The target is a nuclear transport factor 2 family protein from an unclassified Nostoc, and the sequence used may be a single domain of it. The binder is a 93-residue minibinder. All structures and binding changes described here are computed, and none is confirmed by measurement.

Target sequence: MSTRKVIENYYEYLNNGFAQGDLSKWVGIFAEDFVMDEQLAGRQEGVQPMAILADKMLEGYTKWIMHLRKVLVEGDQAFVLWEVEATTSNGVDINTKGANYYRVKNDKVVYLSNYHDSVPFNTDVAFTSMRT

Starting design: SIFSREEAEEATADLKEVEDVDIKETDDELIIRLKVKEGLDPEKMKKLTGQVRYVGALLRMAARKRLGPGKKVALDIIYDKDKNEFIVIIRRR

Structure prediction before any mutation:
């Protein structure tokens, strides 16, 4: 599977899983030795934190739709420009944009970091609760 | 029922630092008591805490899947220091 297809699946599985209330397919895209440097959640290691995050997203948000605007691929790496439409469980609407860097190996995401304005997420409790 | 005893048993089966597992399931709630082995060092306790949070997340997601989108399932994780046990409570709302 190409790096581009893994990234497209990442967003498809996230959007479809959130809409259906089941993010298990999205969680399955991460390698067991996965690492992320997520701007709100901080550094997380392994796939177990991703299952915890998935659960917290389903509790903390009633809407989460990612729009994949650009994908630039070089070898096993990708840069993504995205937009997000989200609504918190308390009814706060979030419409903003950001960028993700990915590394892919054996059809799994092994590394992710992201960059976005944190102010639109100032009421987030899902990602921020992952920090120790 | 939106809860599965079998899933709770599977999710807790490999918790090596837990010496006893008690599972109570009704139509409205799933309660799991995890008796922790005595004398765990802080590093093992931190790891076990993460594993217990993972168990809770998996079981809440399974319950939400059975209820459907927009339905609420509560999750509470309590550590009882006096009994040296975790209590995972998953409840239909």
């Amino acid at each position: 599977m190409s790096t581009r297809k893994v990234i497209e699946n990442y967003y498809e599985y996230l959007n479809n899983g959130f809409a259906q209330g089941d993010l298990s397919k999205w969680v399955g895209i991460f390698a067991e030795d996965f690492v992320m440097d997520e701007q709100l959640a901080g550094r997380q290691e392994g796939v177990q934190p991703m299952a915890i995050l998935a659960d917290k997203m389903l509790e903390g948000y009633t809407k989460w739709i990612m729009h994949l605007r650009k994908v630039l691929v070089e070898g096993d790496q990708a840069f993504v420009l995205w937009e997000v439409e989200a609504t918190t469980s308390n009814g706060v609407d979030i419409n903003t944009k950001g960028a993700n860097y990915y590394r892919v190996k054996n059809d799994k995401v092994v590394y992710l970091s992201n960059y976005h304005d944190s102010v639109p997420f100032n009421t987030d409790v899902a990602f921020t609760s992952m920090r120790t | 029922s939106i809860f599965s005893r079998e899933e709770a048993e599977e999710a807790t089966a490999d918790l090596k630092e837990v010496e006893d597992v008690d599972i109570k399931e009704t139509d409205d709630e799933l309660i799991i008591r995890l008796k922790v082995k005595e004398g765990l060092d802080p590093e093992k306790m931190k790891k076990l805490t993460g594993q217990v949070r993972y168990v809770g997340a998996l079981l809440r997601m399974a319950a939400r899947k059975r209820l459907g989108p927009g339905k609420k399932v509560a999750l509470d994780i309590i550590y009882d220091k006096d009994k040296n046990e975790f209590i995972v409570i998953i409840r239909r709302r």

The starting design meets the target through its second helix. Binder Arg53, Tyr54 and Ala57 gather around target Ile52, with Arg53 close to the like charge of target Lys56. Binder Met61 rests on target Ala51, Ala54, Asp55 and Leu58. Three basic binder residues form salt bridges to the target: Arg60 to Asp55 and Glu59, Arg64 to Glu59, and Lys65 to Asp22. Each variant mutates the best design so far and is compared with it.

## Variant 1: R64M and K72D

The model suggests that R64M with K72D leaves affinity far lower than before. Binder Arg64 lies against target Leu58 and pairs with Glu59, which the binder's loop residue Lys72 grazes. The variant cannot be placed reliably on the target. Removing one positive charge and reversing another near a glutamate plausibly hurts, though the two effects cannot be separated.

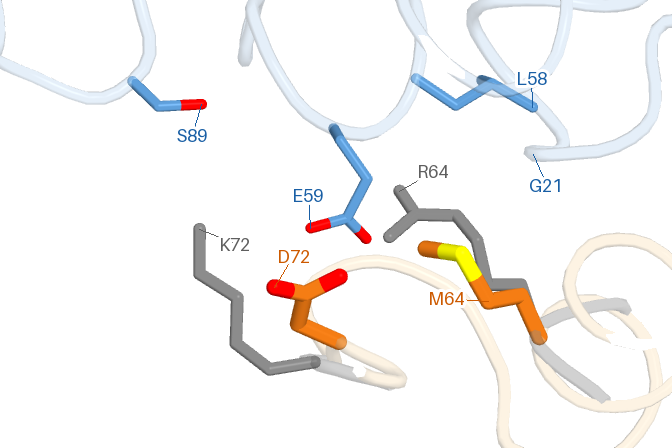
R64M and K72D overlaid on the earlier pose near target Leu58 and Glu59, with old side chains gray, new ones orange and target residues blue. Throughout, dashed lines are the polar contacts of just the one model drawn; some don't hold up in repeat predictions, and the text doesn't count them.

## Variant 2: A57D

Relative to the starting design, A57D seems to strongly disfavor complex formation in the model. Binder Ala57 fits against target Ile52 and Asp55, and no dependable pose emerges with aspartate. The likely problem is a carboxylate wedged between a hydrocarbon side chain and another negative charge.

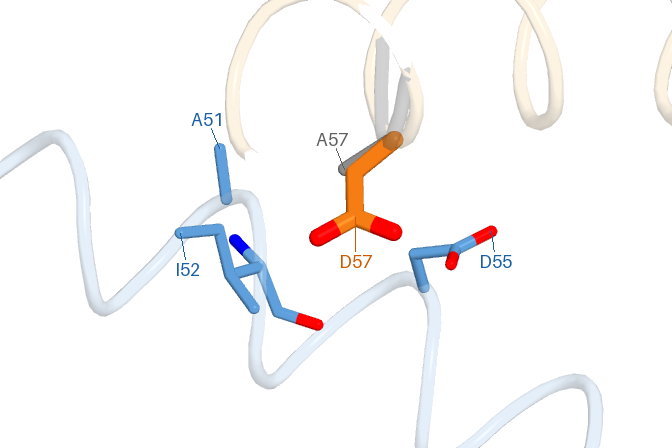
A57D overlaid on the earlier pose beside target Ala51, Ile52 and Asp55.

## Variant 3: Y54R and R60Y

If the binder takes on Y54R and R60Y, its engagement is predicted to be severely impaired. The pair removes both the ring covering target Gln48, Ala51 and Ile52 and the charge bridging Asp55 and Glu59. Either loss could explain why the variant's position on the target becomes uncertain.

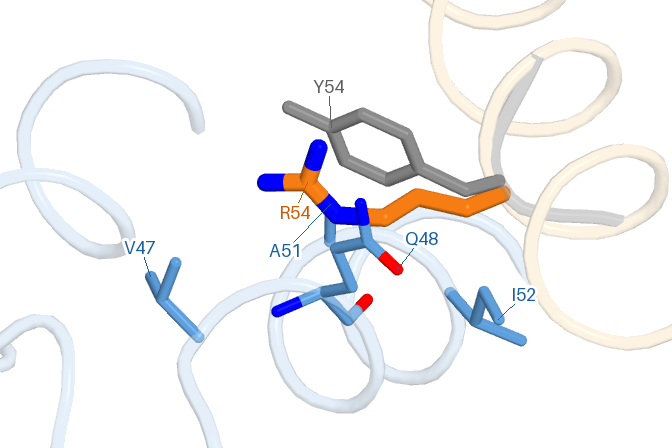
Y54R overlaid on the earlier pose near target Gln48, Ala51 and Ile52.

## Variant 4: R64Y and K65T

With R64Y and K65T, predicted binding moves sharply downward. Neither neutral replacement can maintain the original salt bridges to target Glu59 and Asp22, and the model finds no convincing arrangement. The contribution of each mutation is unresolved.

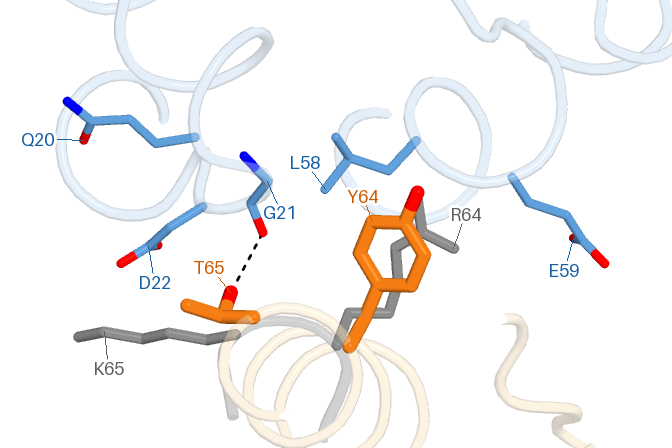
R64Y and K65T near target Asp22, Leu58 and Glu59.

## Variant 5: Y54G

For Y54G, computed binding deteriorates. Glycine only skims target Gln48, Ala51 and Ile52, which the tyrosine covers. Binder Gln51 and Leu58 pick up contacts with target Gln48 and Ala51, respectively, while binder Arg64 leaves target Leu58. The new contacts apparently do not replace the ring, and glycine may also loosen the helix.

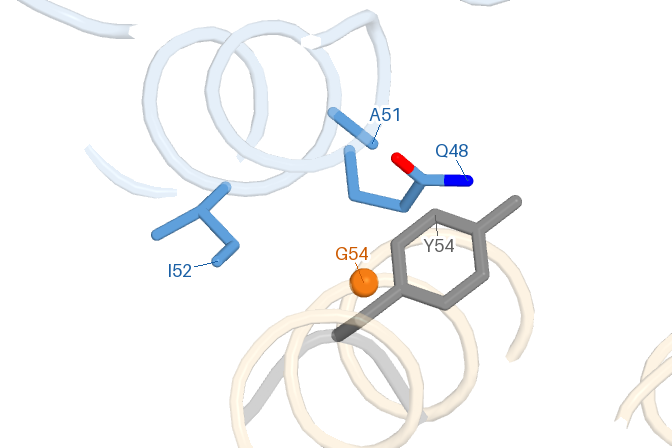
Y54G beside target Gln48, Ala51 and Ile52.

## Variant 6: R53E

Put simply, R53E is expected to make the binder hold the target more tightly. Glutamate keeps the contact with target Ile52 and removes the positive charge near target Lys56. No new salt bridge appears, so relief of repulsion is the likeliest explanation. R53E is carried forward.

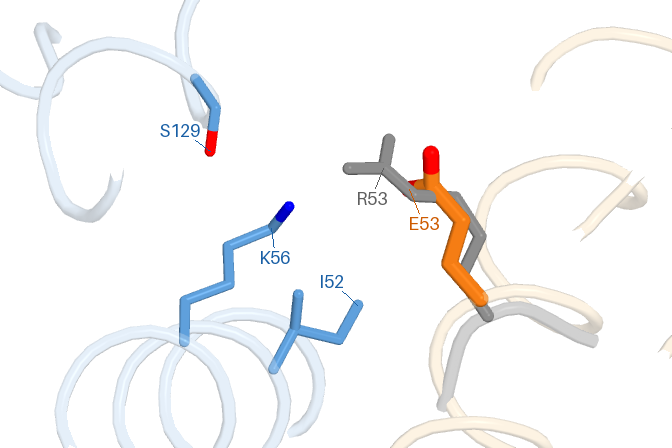
R53E near target Ile52 and Lys56.

## Variant 7: E53S and R60H

The model suggests that E53S with R60H leaves affinity much lower. Binder Ser53 still touches target Ile52. Binder His60 contacts and hydrogen-bonds to target Asp55, but the arginine's salt bridges to Asp55 and Glu59 are gone. A shorter, mostly neutral side chain probably serves this acidic pair poorly, although E53S may contribute.

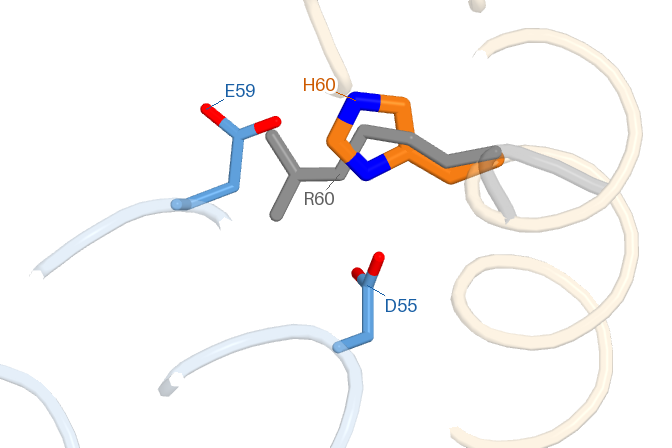
R60H beside target Asp55 and Glu59.

## Variant 8: A57L and K72N

Relative to the best design so far, A57L with K72N seems to strongly disfavor the modelled complex, leaving no reliable pose. Leucine may be too bulky for the space that binder Ala57 occupies against target Ile52 and Asp55. K72N also removes a positive charge near target Glu59, so crowding is only one possible cause.

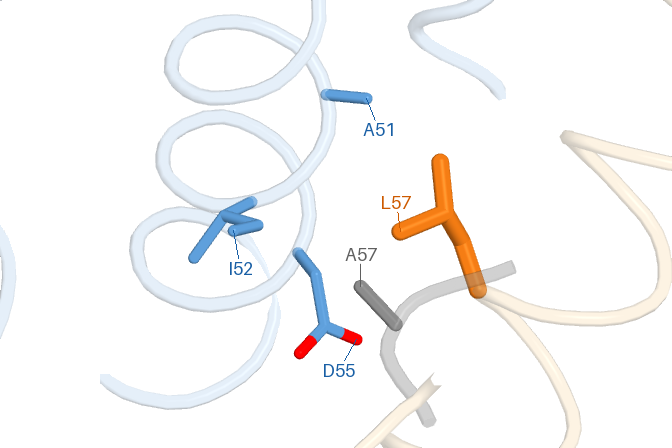
A57L near target Ala51, Ile52 and Asp55.

## Variant 9: R91K

If the binder takes on R91K, its predicted engagement is essentially preserved. This position on the binder's fourth strand keeps its charge and makes no lasting target contact with either side chain. Binder Arg60 gains packing against target Asp55 without evident benefit, and the mutation is not kept.

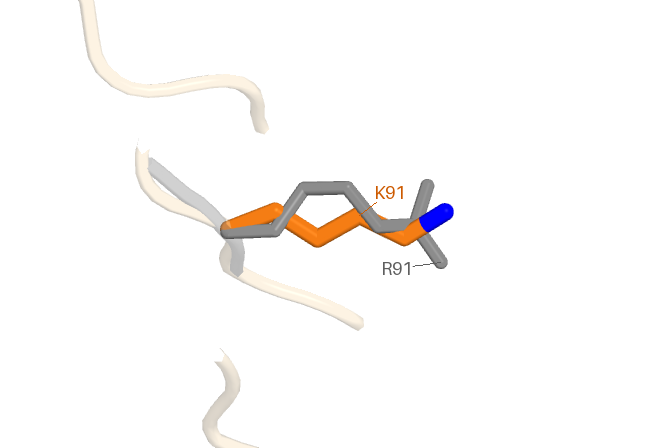
R91K, with no target residue close enough to draw.

## Variant 10: R64N and P69K

With R64N and P69K, computed binding moves downward. Binder Arg64 pairs with target Asp55 and Glu59 and lies on Leu58, whereas the shorter, neutral asparagine keeps none of these contacts. In the binder's loop, a glancing contact with target Gln20 shifts to Ala19, and Lys72 gains a hydrogen bond to the backbone of target Leu58. Losing the arginine is the more plausible cause, but it is not isolated.

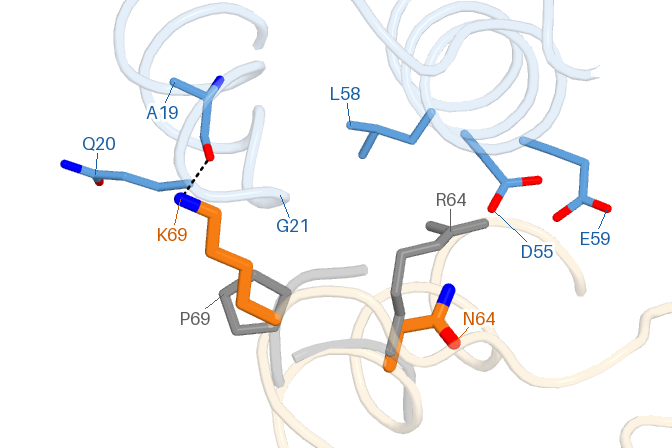
R64N and P69K near target Ala19, Gln20, Asp55, Leu58 and Glu59.

## Variant 11: D27E and G50F

For D27E with G50F, predicted binding improves. Binder Gly50 hardly reaches target Ile52, while phenylalanine spreads over Gln48, Pro49 and Ile52. Binder Arg60 also gains packing on target Asp55, and binder Lys72 contacts target Glu59 and hydrogen-bonds to the Leu58 backbone. Binder loop position 27 has no stable target contact before or after, so the ring's added nonpolar coverage is the likelier source, though it is not tested alone. Both mutations are carried forward.

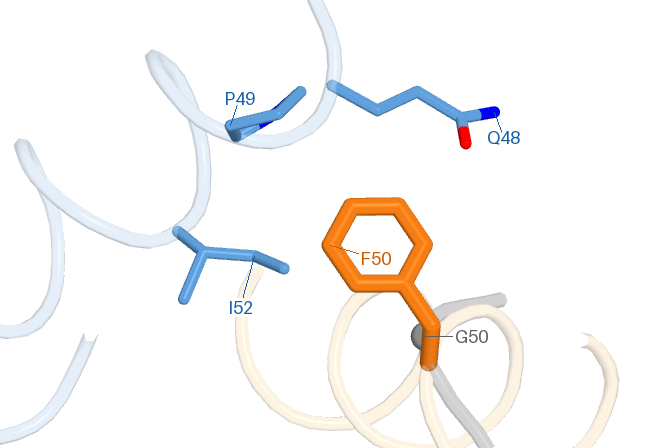
G50F beside target Gln48, Pro49 and Ile52.

## Variant 12: P69N and K72M

P69N with K72M is expected to make the binder hold less tightly. Binder Pro69 now rests on target Gln20, and binder Lys72 touches target Glu59 and hydrogen-bonds to the backbones of Leu58 and Tyr61. Neither replacement maintains contact, and methionine has no amino group for those bonds. Binder Arg60 and Arg64 lose some packing, and binder Val73 loses a backbone hydrogen bond to target Glu59. The loop therefore appears to help seat the helix.

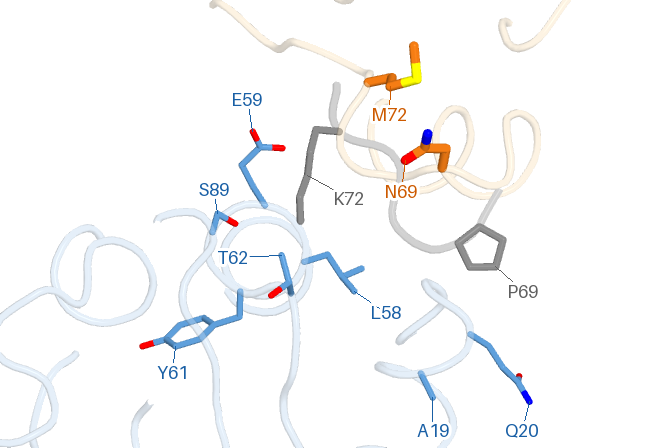
P69N and K72M near target Gln20, Leu58, Glu59 and Tyr61.

## Variant 13: A57V and P69I

The model suggests that A57V with P69I leaves affinity far lower. Binder Val57 still meets target Ile52 and Asp55, and binder Ile69 still meets target Gln20. However, binder Arg60, Met61 and Arg64 lose packing on target Asp55, Ala51 and Glu59, respectively. Valine may prop the helix away, consistent with the other larger residues tried here, but the loop mutation could also matter.

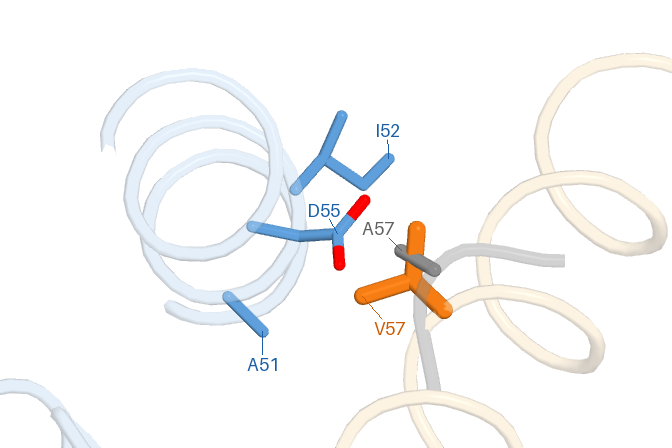
A57V near target Ala51, Ile52 and Asp55.

## Variant 14: Y54L and R60L

Relative to the best design so far, Y54L with R60L seems to strongly disfavor the predicted complex, and no trustworthy pose results. Leucine offers less surface than tyrosine to target Gln48, Ala51 and Ile52, and cannot replace arginine's salt bridges to Asp55 and Glu59. Either deficit, or both, may be responsible.

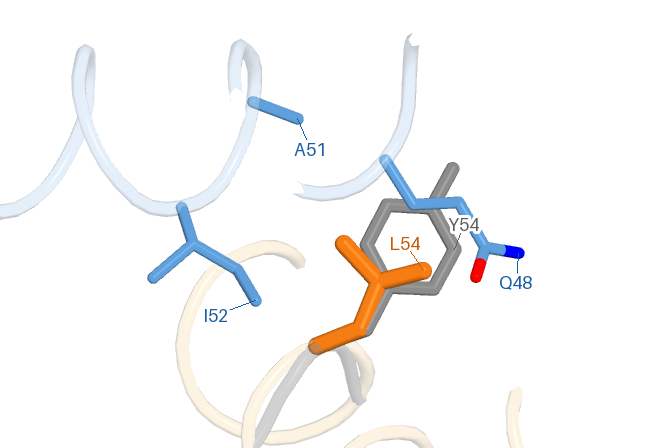
Y54L overlaid on the earlier pose beside target Gln48, Ala51 and Ile52.

## Variant 15: I2V and K65I

If the binder takes on I2V and K65I, its engagement is predicted to be enhanced. Binder position 2 makes no persistent target contact, while position 65 exchanges its salt bridge with target Asp22 for packing against that residue. Binder Met61 shifts from target Ala51 and Asp55 to Asp22, Ala54 and Leu58, and binder Arg60 loses packing on target Asp55. The methionine's new seating may outweigh an ion pair whose value is limited by competing water. Both mutations are carried forward.

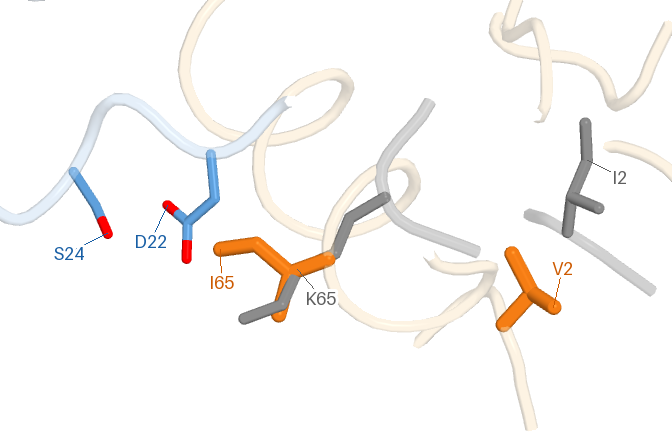
K65I and I2V, with target Asp22 and Ser24 drawn.

## Variant 16: L40I

With L40I, computed binding shows no clear movement. Neither isomer at this binder loop position has a sustained target contact, which fits the neutral result. Leu40 is retained.

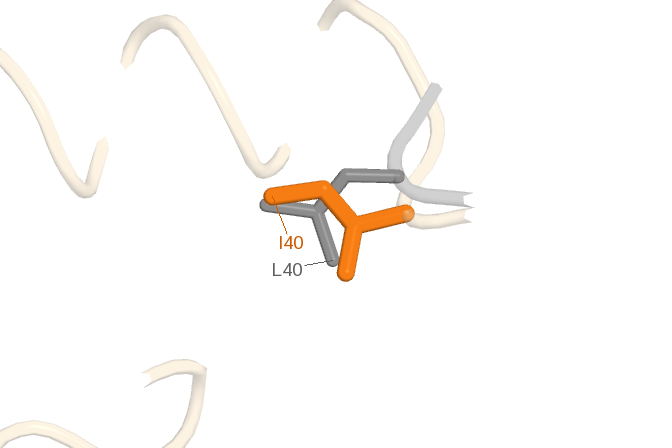
L40I, with no target residue within drawing range.

## Variant 17: I65L

For I65L, predicted binding deteriorates markedly. Leucine still touches target Asp22, but binder Met61 loses its contacts with target Asp22, Ala54 and Leu58. Since leucine and isoleucine are similar in size and hydrophobicity, the position appears to depend on exact shape.

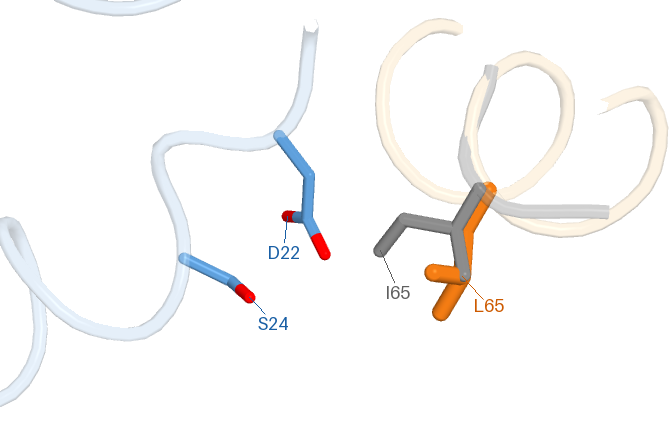
I65L beside target Asp22 and Ser24.

## Variant 18: I65K

Put simply, I65K is expected to loosen the binder's hold. The restored lysine lies against target Asp22 without re-forming the salt bridge. Binder Met61 returns to target Ala51 and gives up Asp22, Ala54 and Leu58. Because binder Val2 remains, this reversal isolates the benefit of isoleucine, which probably acts by positioning the methionine.

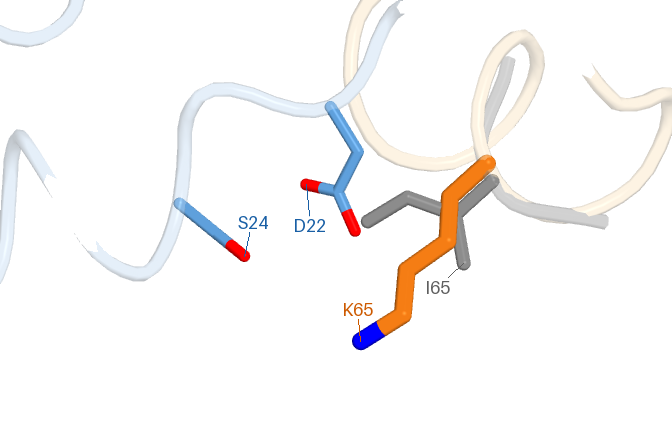
I65K beside target Asp22 and Ser24.

## Variant 19: P42S and K81E

The model suggests that P42S with K81E leaves affinity about where it was. Binder positions 42, early in the second helix, and 81, in a loop, form no steady target contacts with old or new side chains. Neither mutation is kept.

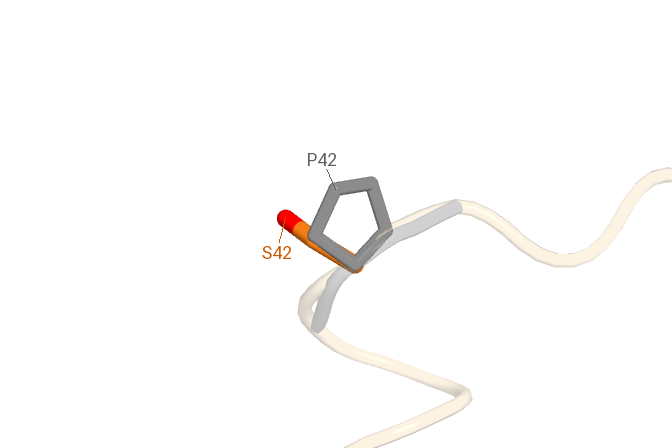
P42S, with no target residue near enough to show.

## Final design and target preferences

The best design overall is variant 15, which carries I2V, D27E, G50F, R53E and K65I. It is predicted to bind far better than the starting design, and its interface is modelled with confidence.

Final design: SVFSREEAEEATADLKEVEDVDIKETEDELIIRLKVKEGLDPEKMKKLTFQVEYVGALLRMAARIRLGPGKKVALDIIYDKDKNEFIVIIRRR

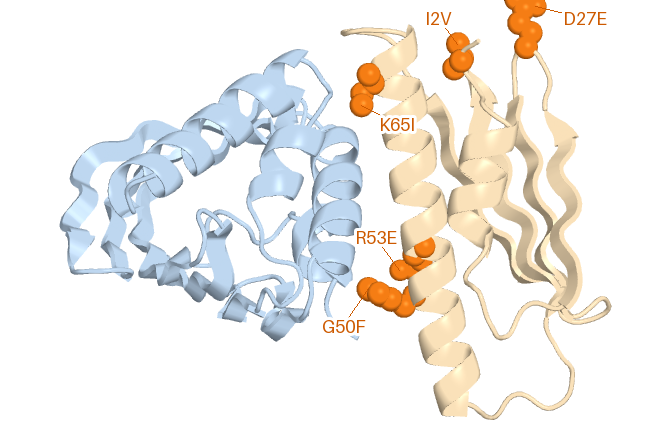
The final complex, with the target pale blue, the binder pale orange and side chains that differ from the start as orange spheres.

The predictions favor aromatic residues at binder positions 50 and 54 to cover target Gln48, Pro49, Ala51 and Ile52, with a small alanine at position 57 against Ile52 and Asp55. Near target Lys56, they prefer glutamate to arginine at binder position 53.

Target Asp55 and Glu59 appear to need long, basic partners. Binder Arg60 and Arg64 form salt bridges with both, and Arg64 also hydrogen-bonds to the Asp55 backbone. Binder Arg93 adds a salt bridge to target Glu59. Beside target Asp22, shape seems to matter more than charge: the model favors binder Ile65, with Met61 seated on target Asp22, Ala54 and Leu58. Binder Pro69, which rests on target Gln20, and Lys72 also appear worth keeping.

The predictions argue against glycine at binder position 54, acidic or larger residues at 57, neutral replacements at 60 and 64, and leucine or lysine at 65. The evidence for positions 60, 64, 69 and 72, and for bulk at 57, comes only from paired mutations. Changes confined to positions away from the target offer no computed gain.